# Fitting a minibinder to thiamine-phosphate synthase

How can a small helical protein grip a surface made largely of loops, where charged side chains, aromatic rings and exposed backbone lie side by side? Any polar group it buries gives up water and needs a replacement partner. This site on thiamine-phosphate synthase from Caldicellulosiruptor saccharolyticus poses that problem for a 67-residue minibinder.

Target sequence: MSLSKEEKLQLFKSYNIYGLTAEKFSNGRSNIEVVKAMLESGIKIIQYREKHKSLKEKYEECLQIRELTKQYGALLIVNDHVDLCQMVGADGVHLGQEDYPAKEVRKILGEDFIIGVTTHTKEQVEKAVEDGADYIGLGPVFQSFTKDKPHPPIGLEMVRWAATYCKIPFVAIGGIKEHNLKDVLKAGAKCVSLVTEIVGSDDISQKIKKLWDIIKEFERS

Starting binder: QEVSESDQEFFRELLELARAGADKFDVLDALEDFSEDNEPKGNEALEERIEQVAAQIFQIYRELAAQ

Modelled complex:
């Protein structure tokens, strides 16, 4: 039985882990192997994100991932490509600040599809809400080592602000790891994303179990 | 398309951090962020190098775990 859009959005309002593909950082494993491990470990939201594959490769791979997510009753969100989202029958699309405006994408997709928007500032959060986004990505929460810093970390203060004032759900992302996850939850995040911590782990299932243990302990406290 | 000396130096620094036993996910995050920042540039040689460096990072940590 398919979920309504409102039921789907409840996943973003609950304590959850938002999974992303990043094949270059998956230790030689395919996206199919990694997504299967994520789904088997209870992840219910998967973003397909592969910027350097051909459109044909993206379509074929994304279609396989759609079938896996369907088997597990999980959501599939497609990064950037509105047309790919429609072609594979995904649940929604995720847009960055350099992508098509969410307001215009809504005209194409209609109300039944989920639109997520990456945000780095309060102004971008407010714009995303005005433009009809269903959820936002909020980050990067923590700083990584990098040569260039186009986006300084937003910090836990911004997470607290969003938890208090943002009218739509948010996914906290960027530099979140097992050791700092509890701090992000304390700041008011419920749905969180860890990228290399999950896809780069030797034992993806065991890593995700540890993350769930932290979340469940926090939720009970 | 080419990989700049500045980028090659960054990659060497990451590999040295990995060999010195830095946190695996700090090193991978740094490379992933670099990859994100450079995707709009469309430099195929750089993307190939990033993929090679990621593989080298994973091999370093496999070797460290085996000691």
């Amino acid at each position: 039985m398919s979920l309504s859009k409102e039921e789907k959005l409840q996943l973003f309002k609950s304590y959850n882990i938002y999974g992303l593909t990043a094949e270059k950082f998956s230790n030689g494993r395919s996206n199919i192997e990694v997504v299967k491990a994520m789904l088997e470990s209870g992840i219910k939201i998967i973003q397909y994100r592969e910027k350097h594959k051909s459109l044909k490769e993206k379509y074929e791979e994304c279609l396989q991932i759609r079938e896996l997510t369907k088997q597990y009753g999980a959501l599939l969100i497609v990064n950037d490509h509105v047309d790919l989202c429609q072609m594979v029958g995904a649940d929604g699309v995720h847009l960055g600040q350099e992508d098509y405006p969410a307001k215009e994408v809504r005209k194409i997709l209609g109300e039944d599809f989920i639109i997520g928007v990456t945000t780095h500032t309060k102004e971008q959060v407010e714009k995303a809400v005005e433009d009809g986004a269903d959820y936002i990505g909020l980050g990067p929460v923590f700083q990584s080592f990098t040569k260039d810093k186009p986006h300084p970390p937003i910090g836990l203060e911004m997470v607290r602000w969003a938890a208090t004032y943002c009218k739509i759900p948010f996914v906290a992302i960027g530099g979140i790891k097992e050791h700092n996850l509890k701090d992000v939850l304390k700041a008011g995040a419920k749905c969180v994303s860890l990228v290399t911590e999950i896809v780069g782990s030797d034992d993806i299932s065991q890593k995700i179990k540890k993350l769930w243990d932290i979340i469940k302990e926090f939720e009970r406290s | 398309q080419e990989v700049s000396e500045s980028d090659q130096e960054f990659f060497r620094e990451l590999l040295e951090l990995a060999r010195a036993g830095a946190d695996k996910f700090d090193v991978l995050d740094a490379l992933e962020d670099f990859s994100e920042d450079n995707e709009p540039k469309g430099n195929e040689a750089l993307e190939e190098r990033i993929e090679q460096v990621a593989a080298q990072i994973f091999q370093i940590y496999r070797e460290l775990a085996a000691q």

All structures and binding effects here are computed by a model, not measured in a laboratory. Each variant makes one swap in the working design, the best binder so far, and is compared with it.

## Glutamate 47 to lysine

Binder Glu47, in helix 3, forms a salt bridge with target Lys24 and both hydrogen-bonds to and rests against target His52. What does reversing its charge do?

Prediction: Binding is about unchanged, and Glu47 stays. Lys47 hydrogen-bonds to the backbone of target His52, while binder Glu39 pairs with target Lys24, possibly compensating for the lost bridge.

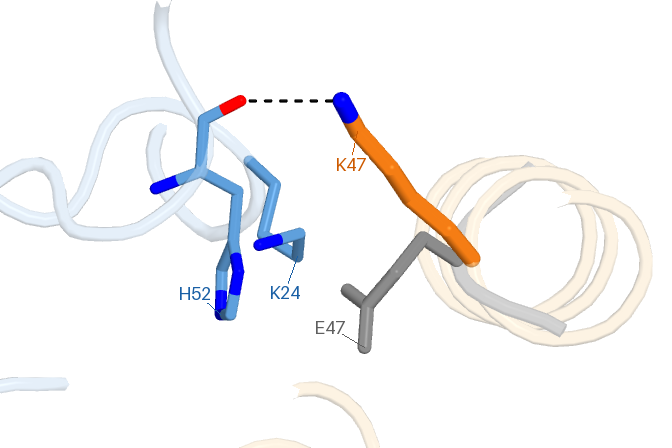
Glutamate 47 (gray) to lysine (orange), with target Lys24 and His52 (blue). Only one of the repeated predictions is pictured each time, with dashes for its possible hydrogen bonds; the discussion ignores those that don't recur across predictions.

## Phenylalanine 25 to lysine

Binder Phe25, in helix 2, lies against target Lys177, Thr196, Glu197, Gly200 and Ser201. How does lysine fare among these mostly polar neighbors?

Prediction: The variant greatly underperforms in silico. Lysine bridges to target Glu197 and hydrogen-bonds to Ser201, but leaves Thr196 and approaches the positive Lys207. Repulsion and the cost of shedding water may outweigh the new bonds.

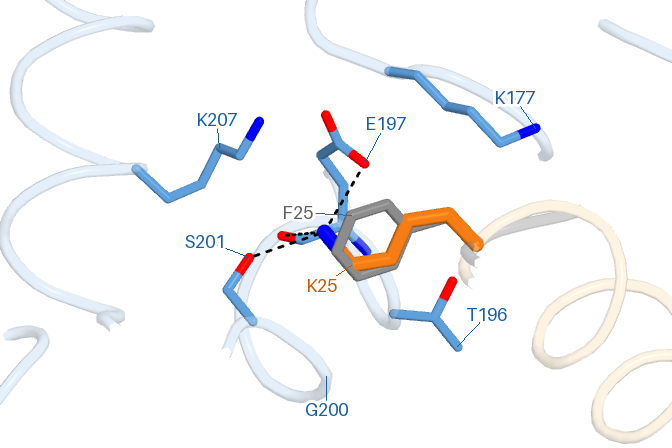
Phenylalanine 25 to lysine, with target Thr196, Glu197, Ser201 and Lys207.

## Aspartate 29 to tyrosine

In helix 2, binder Asp29 makes a salt bridge with target Lys177 and a hydrogen bond with Thr196. What happens when a large neutral ring replaces it?

Prediction: The swap is predicted to strengthen binding and joins the working design. Tyr29 hydrogen-bonds to the target backbone at Phe142 and Gly175 and nestles against Ser144, Gly174 and Gly175. Glycines leave their backbone accessible, which probably suits a flat ring tipped with a hydroxyl.

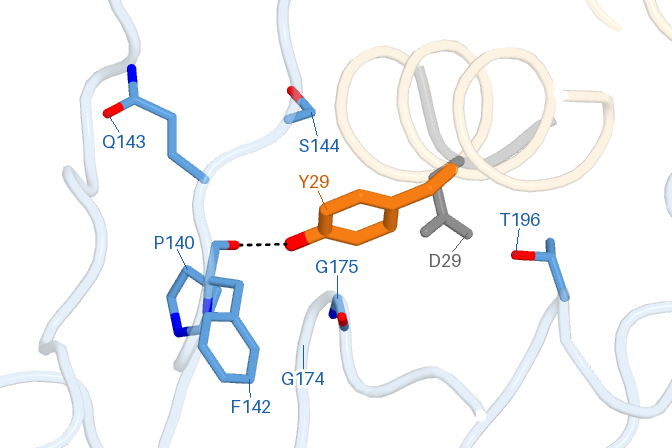
Aspartate 29 to tyrosine, with target Phe142, Ser144, Gly174 and Gly175.

## Aspartate 26 to tyrosine

One turn away, binder Asp26 touches target Phe145 and forms a salt bridge with Lys177. What does tyrosine do here?

Prediction: The predicted effect is strongly negative. Tyr26 still meets target Phe145, but the bridge disappears, and binder Phe25 loses target Thr196. With Asp29 already replaced, this remaining acidic partner for target Lys177 may be especially valuable.

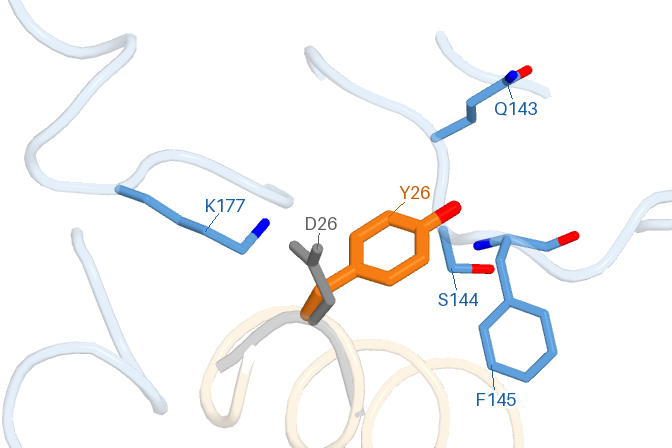
Aspartate 26 to tyrosine, with target Phe145 and Lys177.

## Glutamate 47 to valine

Binder Glu47 still reaches target Lys24 and His52. How does a short, nonpolar side chain compare?

Prediction: By the model, this variant is far less likely to bind. Val47 finds no lasting contact, and binder Ser35 and Glu39 lose contacts with target Lys24 and Lys51, respectively. Since lysine is tolerated, length and hydrogen bonding seem more important here than the sign of the charge.

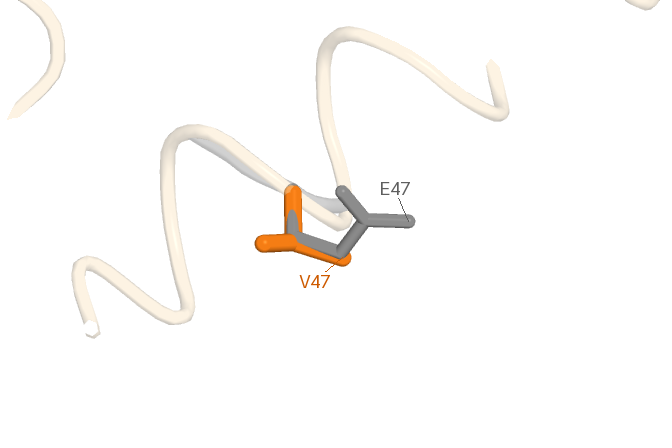
Glutamate 47 to valine, with the old binder overlaid on the new pose and no target residue near enough to draw.

## Phenylalanine 25 to tyrosine

The ring of binder Phe25 spans target Lys177, Thr196, Glu197, Gly200 and Ser201. What difference does an added hydroxyl make?

Prediction: It is predicted to weaken binding greatly. Tyr25 retains only target Thr196 and Glu197. The hydroxyl may lack room or a partner, shifting the ring from its seat.

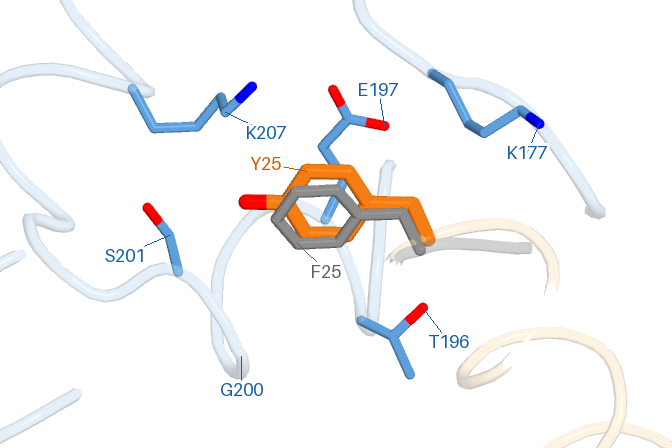
Phenylalanine 25 to tyrosine, with target Lys177, Thr196, Glu197 and Gly200.

## Phenylalanine 58 to histidine

Binder Phe58, in helix 3, sits against target Phe25, Asn27 and Gly200. What follows from a smaller, more polar ring?

Prediction: The swap is predicted to impair binding severely. The model cannot place this variant reliably, so its contacts are unknown. Histidine plausibly covers target Phe25 less well than a fully nonpolar ring does.

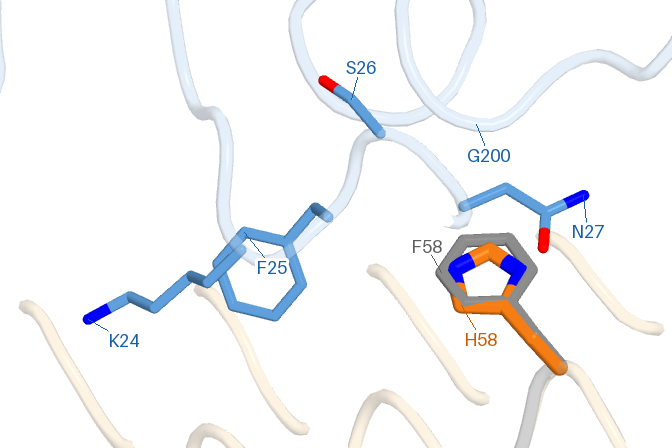
Phenylalanine 58 to histidine, overlaid on the earlier pose, with target Phe25, Asn27 and Gly200.

## Phenylalanine 25 to valine

Binder Phe25 covers the patch around target Thr196 and Gly200. What if it stays nonpolar but shrinks?

Prediction: The variant underperforms in silico, though less than with lysine or tyrosine. Val25 touches only target Lys177 and Glu197, while binder Asp23 gains a salt bridge to that lysine. Valine probably avoids the cost of burying a polar group but covers too little surface.

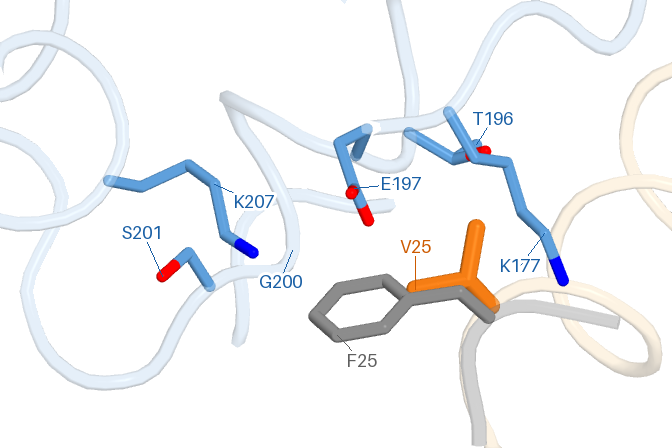
Phenylalanine 25 to valine, with target Lys177, Thr196, Glu197 and Gly200.

## Leucine 31 to isoleucine

Binder Leu31, in helix 2, leans on target Phe25. Does it matter where the side chain branches?

Prediction: The predicted effect is large and negative, and no dependable binding arrangement emerges. Isoleucine branches closer to the backbone, which may spoil the fit against the ring or make the helix less stable.

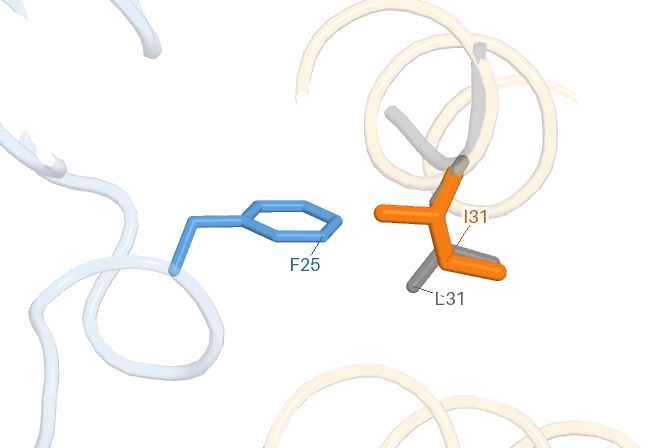
Leucine 31 to isoleucine, overlaid on the earlier pose, with target Phe25.

## Glutamate 13 to isoleucine

Binder Glu13, in helix 1, only grazes target Lys147. What does a hydrophobic residue do at this edge?

Prediction: Binding becomes much less likely, by the model. Ile13 has no persistent target partner, binder Asp26 loses target Phe145, and binder Glu36 loses its bridge to target Arg49. The faint original contact does not explain so large an effect.

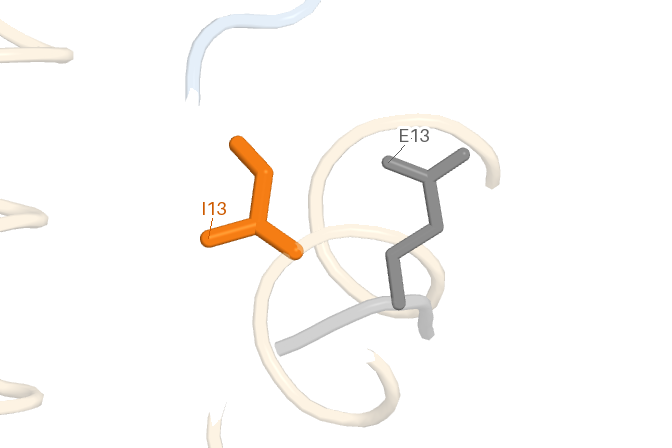
Glutamate 13 to isoleucine, with the old binder overlaid on the new pose and no target residue within drawing range.

## Leucine 17 to phenylalanine

Binder Leu17, also in helix 1, touches target Phe145. What comes of offering that ring another ring?

Prediction: This swap is predicted to weaken binding sharply. The binder's placement becomes uncertain, leaving no contacts to interpret. One possibility is that the rigid ring crowds a space that leucine fits.

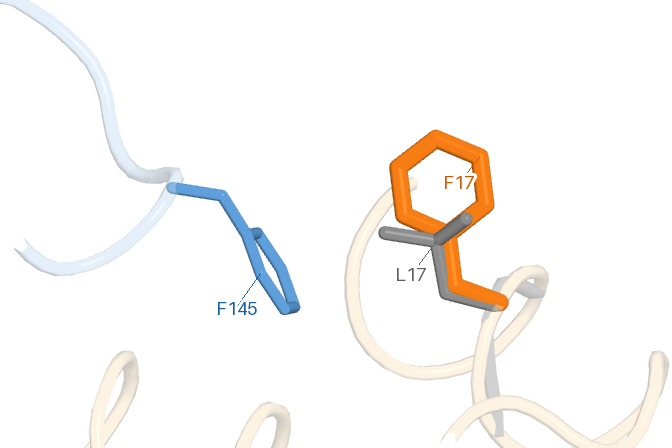
Leucine 17 to phenylalanine, overlaid on the earlier pose, with target Phe145.

## Glutamate 36 to tyrosine

Binder Glu36, in helix 2, forms a salt bridge with target Arg49. How does an aromatic side chain compare?

Prediction: The variant outperforms the working design in silico and takes its place, carrying both Tyr29 and Tyr36. The new ring lies against target Arg49 and His151. Both have flat groups that suit aromatic packing, which likely more than repays the lost charge pair.

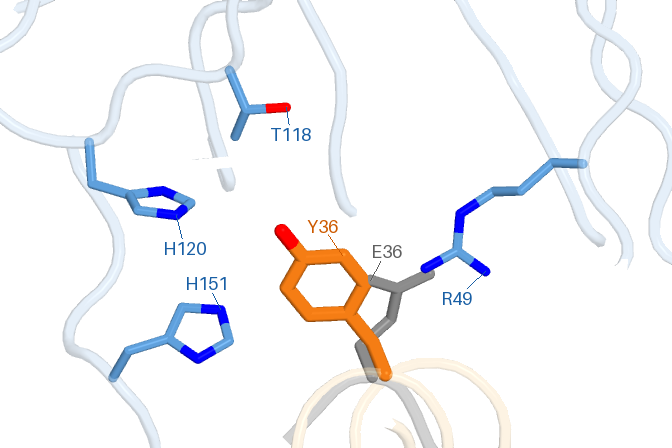
Glutamate 36 to tyrosine, with target Arg49, Thr118, His120 and His151.

## Phenylalanine 10 to tyrosine

Binder Phe10, in helix 1, now just brushes target Thr146. What does a hydroxyl do on this ring?

Prediction: The predicted effect is neutral, so Phe10 stays. Tyr10 settles against target Thr146, and binder Pro40 meets target Glu98, but these extra contacts apparently add little.

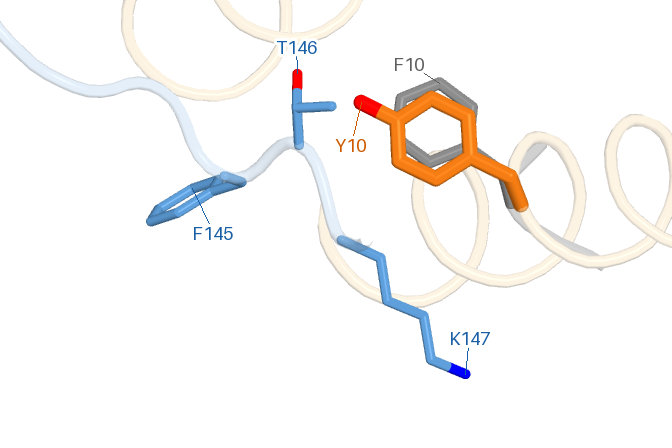
Phenylalanine 10 to tyrosine, with target Phe145, Thr146 and Lys147.

## Phenylalanine 58 to histidine, alongside Tyr36

Binder Phe58 still contacts target Phe25, Asn27 and Gly200. How does histidine fare with Tyr36 in the binder?

Prediction: Again the variant underperforms badly in silico, with no trustworthy placement. The gain at position 36 seems unable to replace the packing that Phe58 supplies.

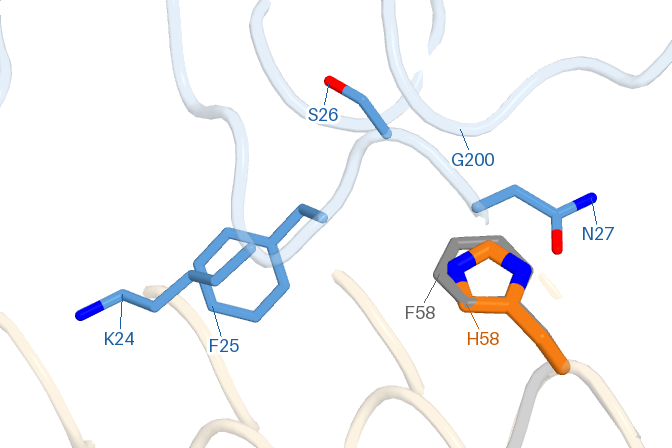
Phenylalanine 58 to histidine, superimposed on the earlier pose, with target Phe25, Asn27 and Gly200.

## Aspartate 26 to tyrosine, alongside Tyr36

Binder Asp26 continues to touch target Phe145 and pair with Lys177. What does tyrosine do in the updated working design?

Prediction: It is predicted to impair binding, though less severely than before. Both Tyr26 and binder Phe10 meet target Phe145, but that packing apparently cannot make up for the missing salt bridge.

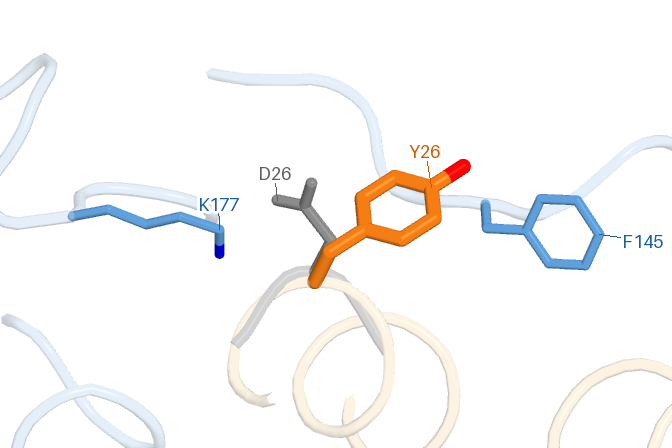
Aspartate 26 to tyrosine, beside target Phe145 and Lys177.

## Aspartate 26 to glutamate

Binder Asp26 reaches target Phe145 and Lys177 with a short acidic side chain. What if it grows by one carbon?

Prediction: The model finds essentially no change, and Asp26 stays. Glu26 preserves both interactions and also rests along target Lys177. Together with the tyrosine variants, this suggests that charge matters more here than exact length.

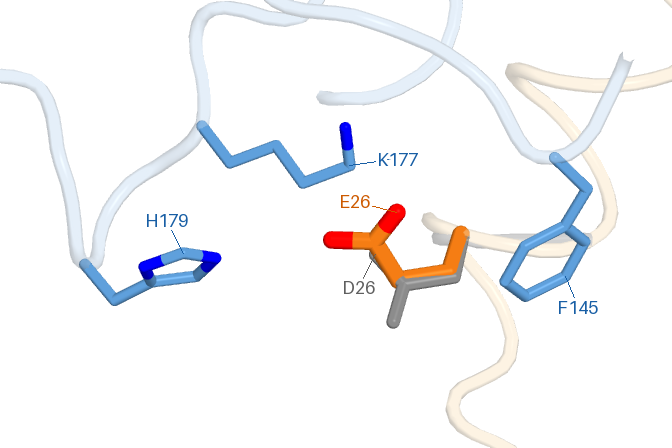
Aspartate 26 to glutamate, with target Phe145, Lys177 and His179.

## The resulting design

The best design overall carries two swaps, aspartate 29 to tyrosine and glutamate 36 to tyrosine. Together they are predicted to improve binding over the start, and the interface is modelled with confidence.

Final binder: QEVSESDQEFFRELLELARAGADKFDVLYALEDFSYDNEPKGNEALEERIEQVAAQIFQIYRELAAQ

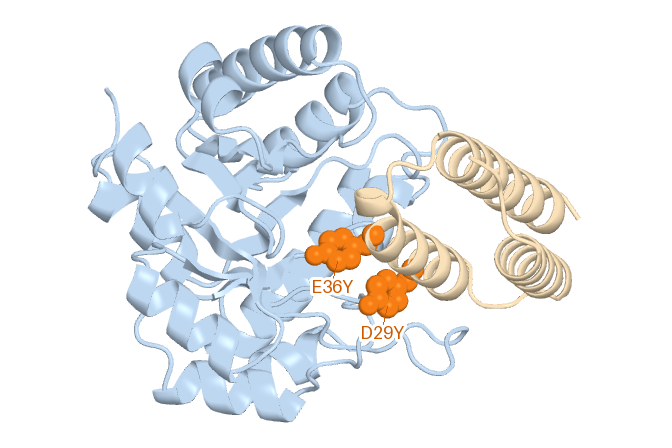
The final complex, with the target pale blue, the binder pale orange, and binder Tyr29 and Tyr36 as orange spheres.

## What this target wants from a binder

The predictions favor an interface carried by helix 2 and supported by helix 3. Tyrosine suits binder position 29, against the target backbone around Gly175, and position 36, against target Arg49 and His151. Nonpolar shape also appears important: phenylalanine at binder position 25 covers the patch around target Thr196, binder Leu31 and Phe58 meet target Phe25, and binder Leu17 meets target Phe145.

Among polar contacts, the model prefers an acid at binder position 26 for target Lys177, and a long hydrogen-bonding side chain of either charge at position 47 for target His52. Salt bridges are therefore best judged individually, since tyrosine is favored over the acid at positions 29 and 36 but disfavored at 26.

In the binder, the predictions argue against added polarity at 25 or 58, a smaller side chain at 25, isoleucine at 13 or 31, phenylalanine at 17 and valine at 47. At the nonpolar contacts, even an added hydroxyl or a moved branch can carry a large predicted cost.